Engineer: Which surface of the target, a globin from a Campylobacteraceae bacterium, does the binder cover?

Analyst: Several helices, where aromatic and methionine side chains lie among charged ones, and a loop near the N-terminus.

Engineer: The target sequence is: MVNYDYTTAVMGERPEVTLPNKEFLEQLTPKGFMDMINDFYSIVLDSEISHFFPDDEEEIEMIKKRNGSYFMMMCGGDDTYLKKYSGVFDQVKTHEMFSIPDKARIEWLHCWEQALKNIEDKVDHEHIQSYWNWLEVFSKHIVNYENDKKSHEDHAKS

The starting minibinder, 64 residues long, is: MRELFDKVISLFAELLRKARESGTEVISYSVLYVVAKAFEAKEKGENEEYLEELIEFFEEELRQ

Here is the predicted structure of the unmutated complex.
């Protein structure tokens, strides 16, 4: 059984992120992973936070490929797909959620829970649990983006 | 600009690989910061200096 726990993002906290088990992607496969990504974006675009995302179909498709490739890399996947997008990156406007209130983060996680429940019959639950634990902590850094930015800038000036 | 972004992606991928191989699969906030900043900075055209800072940071992390 997967436990979809939610914890509050705390301003100034920089929790360590543990990568998802690589078996999540291995069992789901790259195609299954991208099907899950498509499912997630269908859910989120019909949610209370849809306004954080573009309504243009081509932009959404590119965001799916880029973010899907990034999330697959976090699960041990190949980096070559994301590199293919580096040349297109200059041509795509970014409407990413890179500094959002915790309430929006919680809704984003609700959308992920629904998508993960749809694939619970395809992946051993311990690996889904590891992916959820990563999502839950990783998303706290999105909420704290401005604090993380300040810390990095201070470090770079030494 | 494209070359700097590709370099950032390559270093990021190598950091992930190294973290998994060591059995320490913990990623610092700096790695997550790279992804957020790289995507954002490209849109604003302010990213060359920032990408160079990220590259230096990642190269130092990989020497660990």

Analyst: Its first two helices and the loop between them form the interface. Every structure and outcome here is computed, with no experimental confirmation.

Engineer: The first round puts proline in place of Ala38, in the binder's second helix. What happens?

Analyst: Predicted binding is about the same, so alanine stays. Proline reaches the target's Phe89, which alanine does not, but the pose shifts and hydrogen bonding to its Ser86 and a salt bridge to its Asp90 disappear.

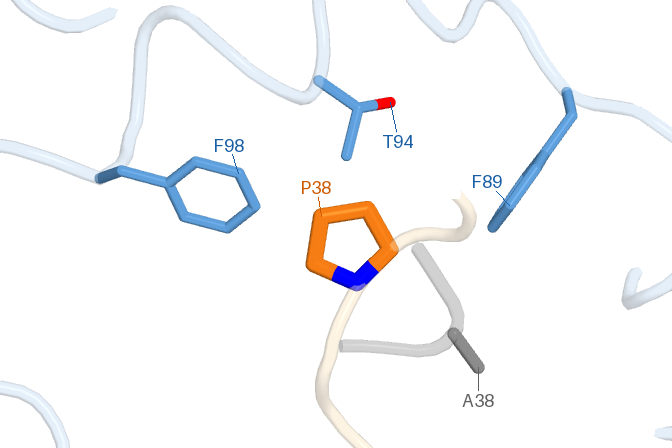
Proline in place of Ala38 near Phe89, with the old side chain gray, the new one orange and target residues blue. Only one of the repeated predictions is pictured each time, with dashes for its possible hydrogen bonds; the description keeps to bonds found in a majority of the models.

Engineer: And tyrosine in place of Lys42, further along that helix?

Analyst: That is predicted to improve binding, and becomes the best design so far. Lysine lies against the target's Phe89 and pairs with Asp90; tyrosine rests on Ser86 and Gly87 instead. A flat ring may suit those small residues, though new hydrogen bonds elsewhere could contribute.

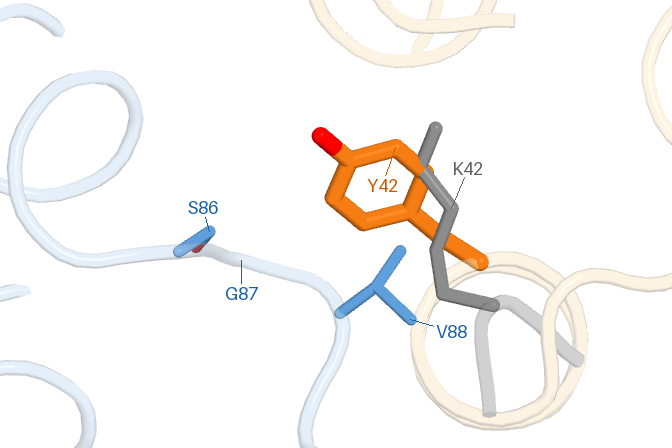
Tyrosine in place of Lys42 beside target Ser86 and Gly87, with the old binder laid onto the new pose.

Engineer: What about alanine in place of Leu16, in the first helix?

Analyst: A large predicted loss. Leucine nestles among the target's Leu19, Met73 and Met74, and with alanine the model cannot place the binder reliably. A methyl group probably leaves that oily patch underfilled.

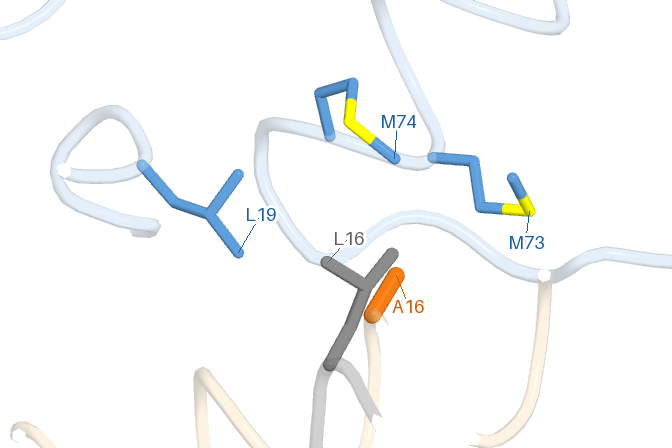
Alanine in place of Leu16, with target Leu19, Met73 and Met74.

Engineer: Arginine in place of Ala13, a turn earlier?

Analyst: It is predicted to impair binding severely. Alanine sits against the target's Asp79, and arginine yields no dependable complex despite the opposite charge. I suspect it is too long for the space.

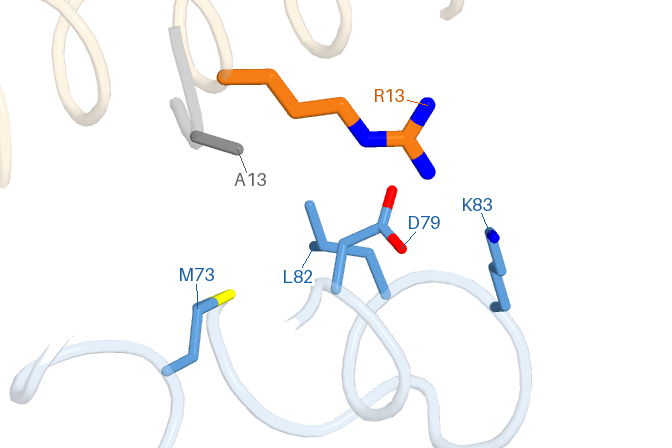
Arginine in place of Ala13, near target Asp79, Leu82 and Lys83.

Engineer: In the binder's loop, how does serine in place of Ile27 fare?

Analyst: It is less likely to bind, by the model. Isoleucine pairs backbone to backbone with the target's Val17 and covers Leu19 and Met74. Serine leaves the pose uncertain, perhaps because it is too small and polar to shield them.

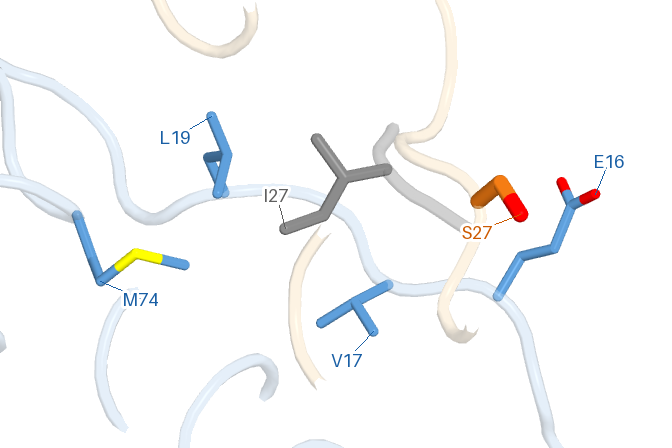
Serine in place of Ile27, beside target Val17, Leu19 and Met74.

Engineer: And arginine in place of Ile27?

Analyst: Also inferior by the score, again without a trustworthy pose. Since small and large polar residues both fall short, the target's Leu19 and Met74 seem to prefer a hydrophobic neighbor. Isoleucine stays.

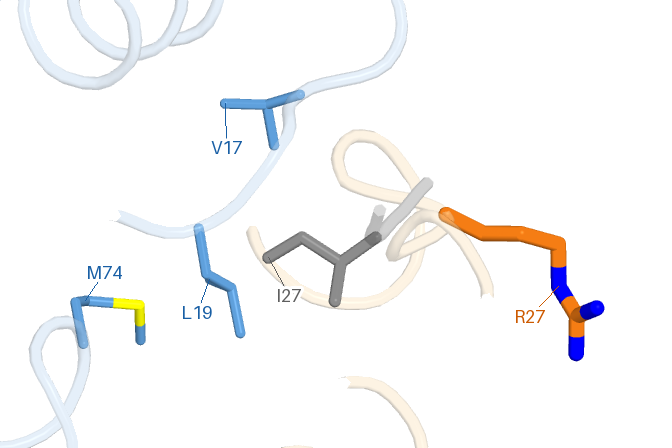
Arginine in place of Ile27, with target Val17, Leu19 and Met74.

Engineer: Next is leucine in place of Arg20, late in the first helix.

Analyst: That is predicted to diminish binding sharply, and no convincing complex emerges. Arginine lies along the target's Leu19 and Lys22 and hydrogen-bonds to the backbone of Pro20 and Met74. Leucine's side chain cannot donate such bonds, which likely explains it.

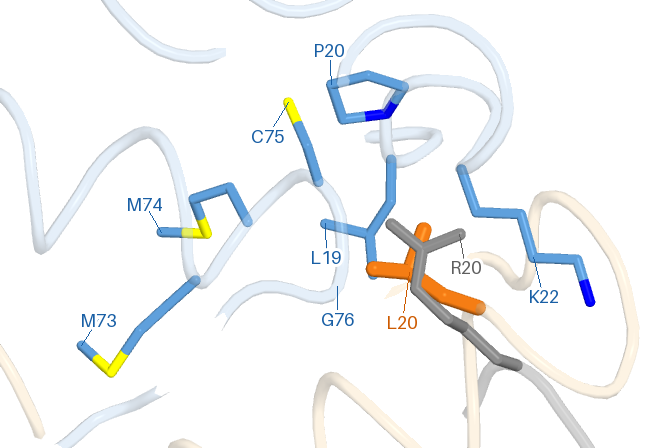
Leucine in place of Arg20, near target Leu19, Pro20, Lys22 and Met74.

Engineer: What of three loop swaps together: lysine in place of Glu25, lysine in place of Val26 and valine in place of Ile27?

Analyst: A predicted gain, and all three enter the best design so far. Backbone pairing with the target's Val17 and Leu19 survives. Lys25 adds packing on its Thr18 and Leu19 and a hydrogen bond to Asn21. Lys26 keeps the contact with Glu16 and bonds to Thr18. Val27 still covers Leu19 but gives up Met74. The added polar contacts may help, but no swap can be credited alone.

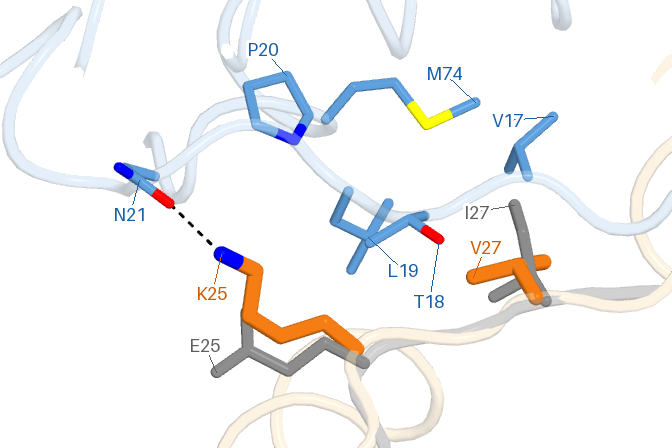
Lysine in place of Glu25 and valine in place of Ile27, along target Val17 to Asn21.

Engineer: Leucine in place of Ile9, in the first helix?

Analyst: The prediction hardly moves, so isoleucine stays. It touches the target's Met73, Leu82 and Lys83, whereas leucine keeps only Leu82. New packing by the binder's Tyr42 and Glu43 may compensate.

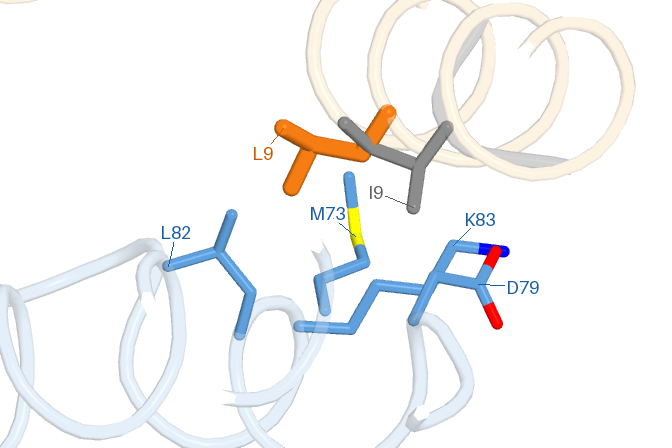
Leucine in place of Ile9, with target Met73, Leu82 and Lys83.

Engineer: Suppose tyrosine goes in place of Phe12, Ala13 and Lys26 at once.

Analyst: The design is far less likely to bind, by the model, and has no reliable pose. In the best design so far, Phe12 fits against the target's Tyr70, Met73 and Met74, Ala13 against Asp79, and Lys26 against Glu16 and Thr18. Crowding is plausible, but this round cannot separate the swaps.

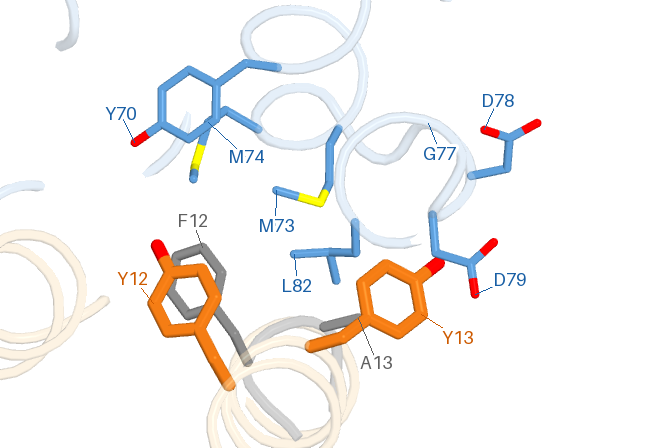
Tyrosine in place of Phe12 and Ala13, near target Tyr70, Met73, Met74 and Asp79.

Engineer: And tyrosine in place of Lys26 alone?

Analyst: Again a large predicted loss. The ring only grazes the target's Glu16 and Val17, the hydrogen bond to Thr18 goes, and the binder's Val35 and Phe39 lose the target's Tyr70. The ring may unsettle the loop pairing. This swap could account for the previous result, so the other two remain unjudged.

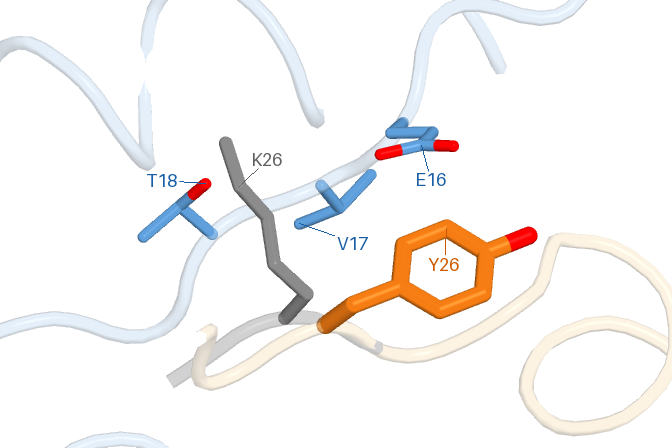
Tyrosine in place of Lys26, beside target Glu16, Val17 and Thr18.

Engineer: With the revised loop, what does leucine in place of Arg20 do?

Analyst: It is still far inferior by the score. This time there is a pose to inspect: leucine keeps contact with the target's Leu19 but loses the hydrogen bonds to Pro20 and Met74. That supports the idea that arginine's polar tip matters.

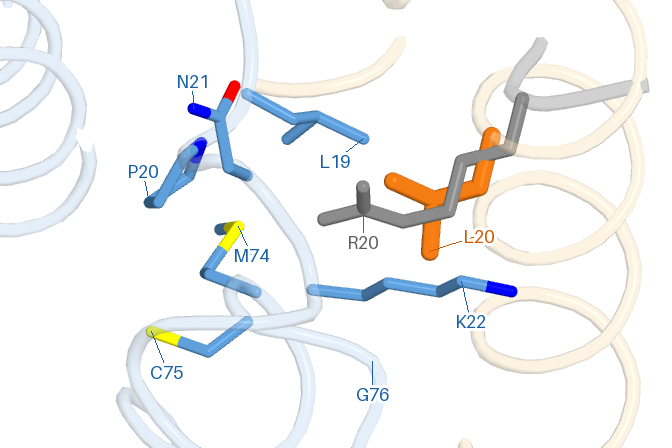
Leucine in place of Arg20, with target Leu19, Pro20 and Met74.

Engineer: How about glycine in place of Lys25, with isoleucine in place of Val27?

Analyst: The pair is predicted to impair binding. Isoleucine makes the same contacts as valine. Glycine keeps the backbone bond to the target's Leu19 but sheds the packing and the bond to Asn21, while the binder's Lys26 loses its bond to Thr18. I suspect the missing side chain and a floppier loop, though neither swap is isolated.

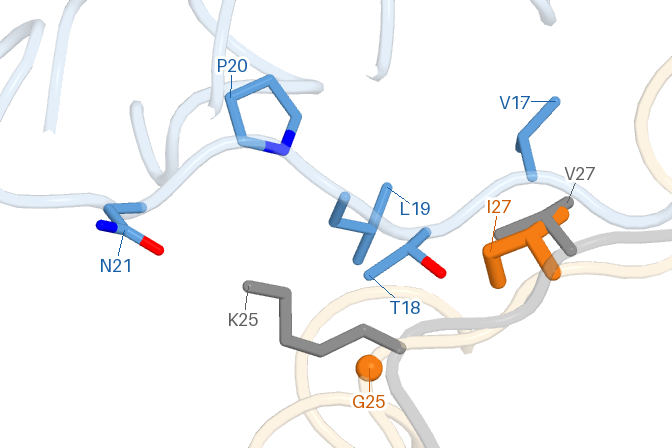
Glycine in place of Lys25 and isoleucine in place of Val27, along target Val17 to Asn21.

Engineer: In the second helix, alanine in place of Val34 and leucine in place of Glu43?

Analyst: Together they are predicted to boost binding, and both join the best design so far. Position 34 has no lasting target contact either way. Glu43 touches only the target's Phe89, while leucine also reaches Arg66 and Phe98. A nonpolar side chain plausibly suits those rings, but alanine's share is unknown.

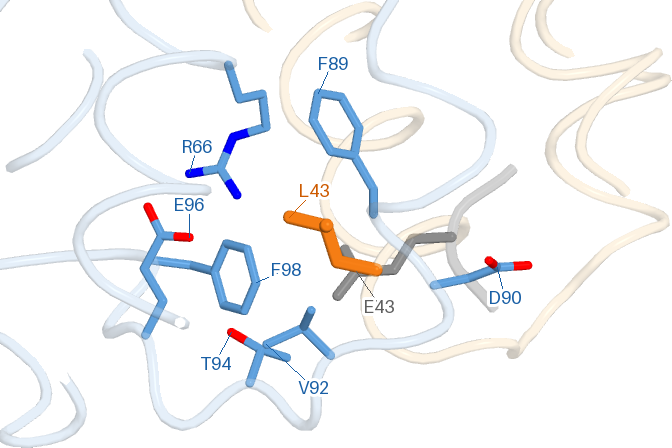
Leucine in place of Glu43, among target Arg66, Phe89 and Phe98.

Engineer: Leucine in place of Tyr50, in the third helix?

Analyst: It is superior by the score and is carried forward. Neither residue holds a stable contact with the target, so the contacts do not explain the gain.

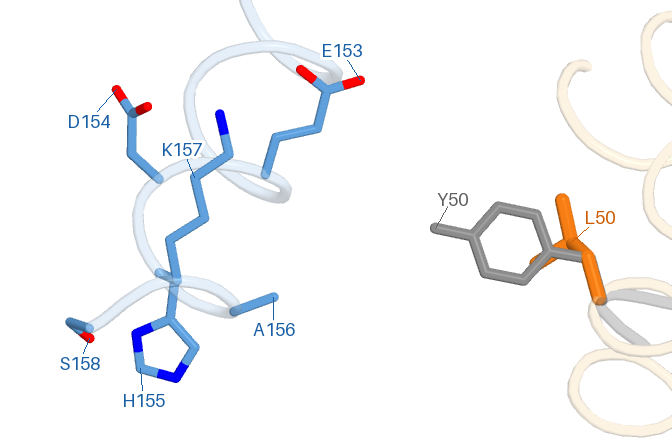
Leucine in place of Tyr50, with target Glu153 to Ser158.

Engineer: Arginine in place of Lys44, in the second helix?

Analyst: No real change is predicted, and lysine stays. Both put a positive charge near the target's Lys149, so any repulsion presumably persists.

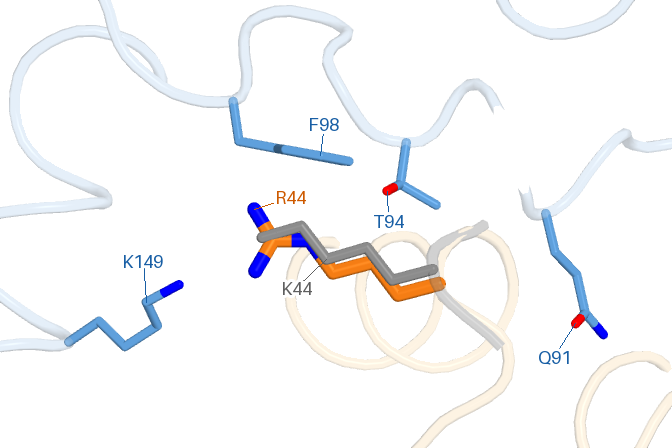
Arginine in place of Lys44, near target Phe98 and Lys149.

Engineer: What if that swap comes with asparagine in place of Ala13 and lysine in place of Ala19, in the first helix?

Analyst: The prediction is level again, so none is kept. Asparagine extends alanine's contact with the target's Asp79 to Met73 and Asp78. Position 19 stays off the interface, and Arg44 leaves the target's Lys149 to brush Glu96. Position 13 apparently tolerates a modest side chain, at least in this combination.

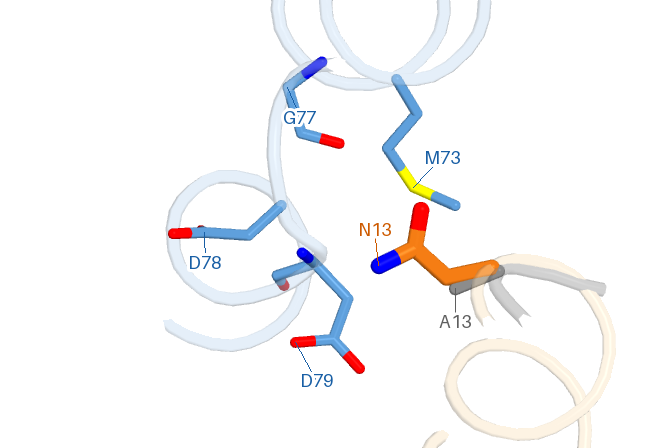
Asparagine in place of Ala13, beside target Met73, Asp78 and Asp79.

Engineer: And serine in place of Glu40, in the second helix?

Analyst: Predicted binding is essentially unchanged, so glutamate stays. It lies on the target's Phe98, hydrogen-bonds to Tyr145 and pairs with Lys149, but sits near the like-charged Glu146. Serine merely skims Met97. Relief from that repulsion, and new contacts from the binder's Tyr29 to the target's Asn144 and Tyr145, may offset the losses.

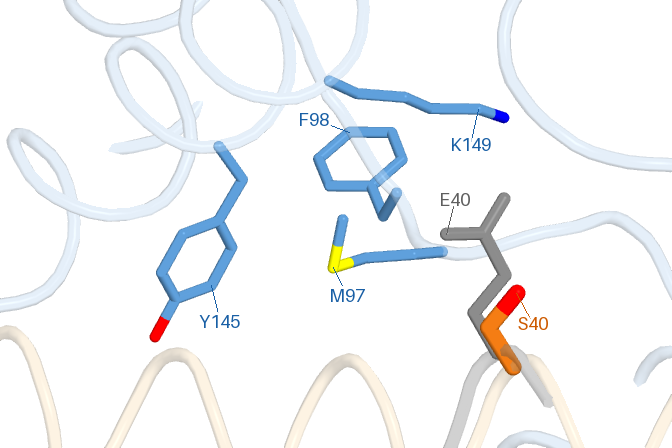
Serine in place of Glu40, with target Met97, Phe98, Tyr145 and Lys149.

Engineer: Which design comes out best overall?

Analyst: The one with Lys25, Lys26, Val27, Ala34, Tyr42, Leu43 and Leu50. Its modelled interface is confident, and it is far more likely to bind than the start, by the model.

Its sequence is: MRELFDKVISLFAELLRKARESGTKKVSYSVLYAVAKAFEAYLKGENEELLEELIEFFEEELRQ

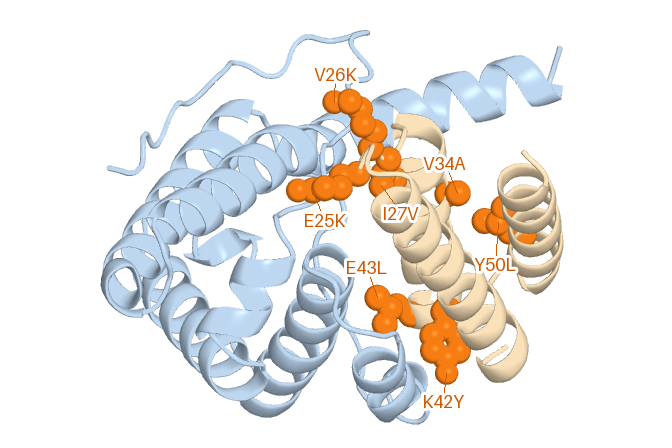
The final complex, with the target pale blue, the binder pale orange and side chains that differ from the start as orange spheres.

Engineer: So what does this target want from a binder?

Analyst: The predictions favor hydrophobic cover for its Leu19 and Met73 patch, supplied by the binder's Leu16 and a valine or isoleucine at 27, with Phe12 alongside. They favor arginine at 20, bonding to the target's backbone, and a loop paired with the target's Val17 and Leu19, with lysines at 25 and 26 as part of that package. Near the target's Ser86 and Phe89, they favor tyrosine at 42 and probably leucine at 43. The binder's Tyr29, Leu32 and Tyr33 also contact the target's last helix, but go untested.

They disfavor shrinking Leu16, arginine at 13, leucine at 20, tyrosine at 26, serine or arginine at 27, and probably glycine at 25.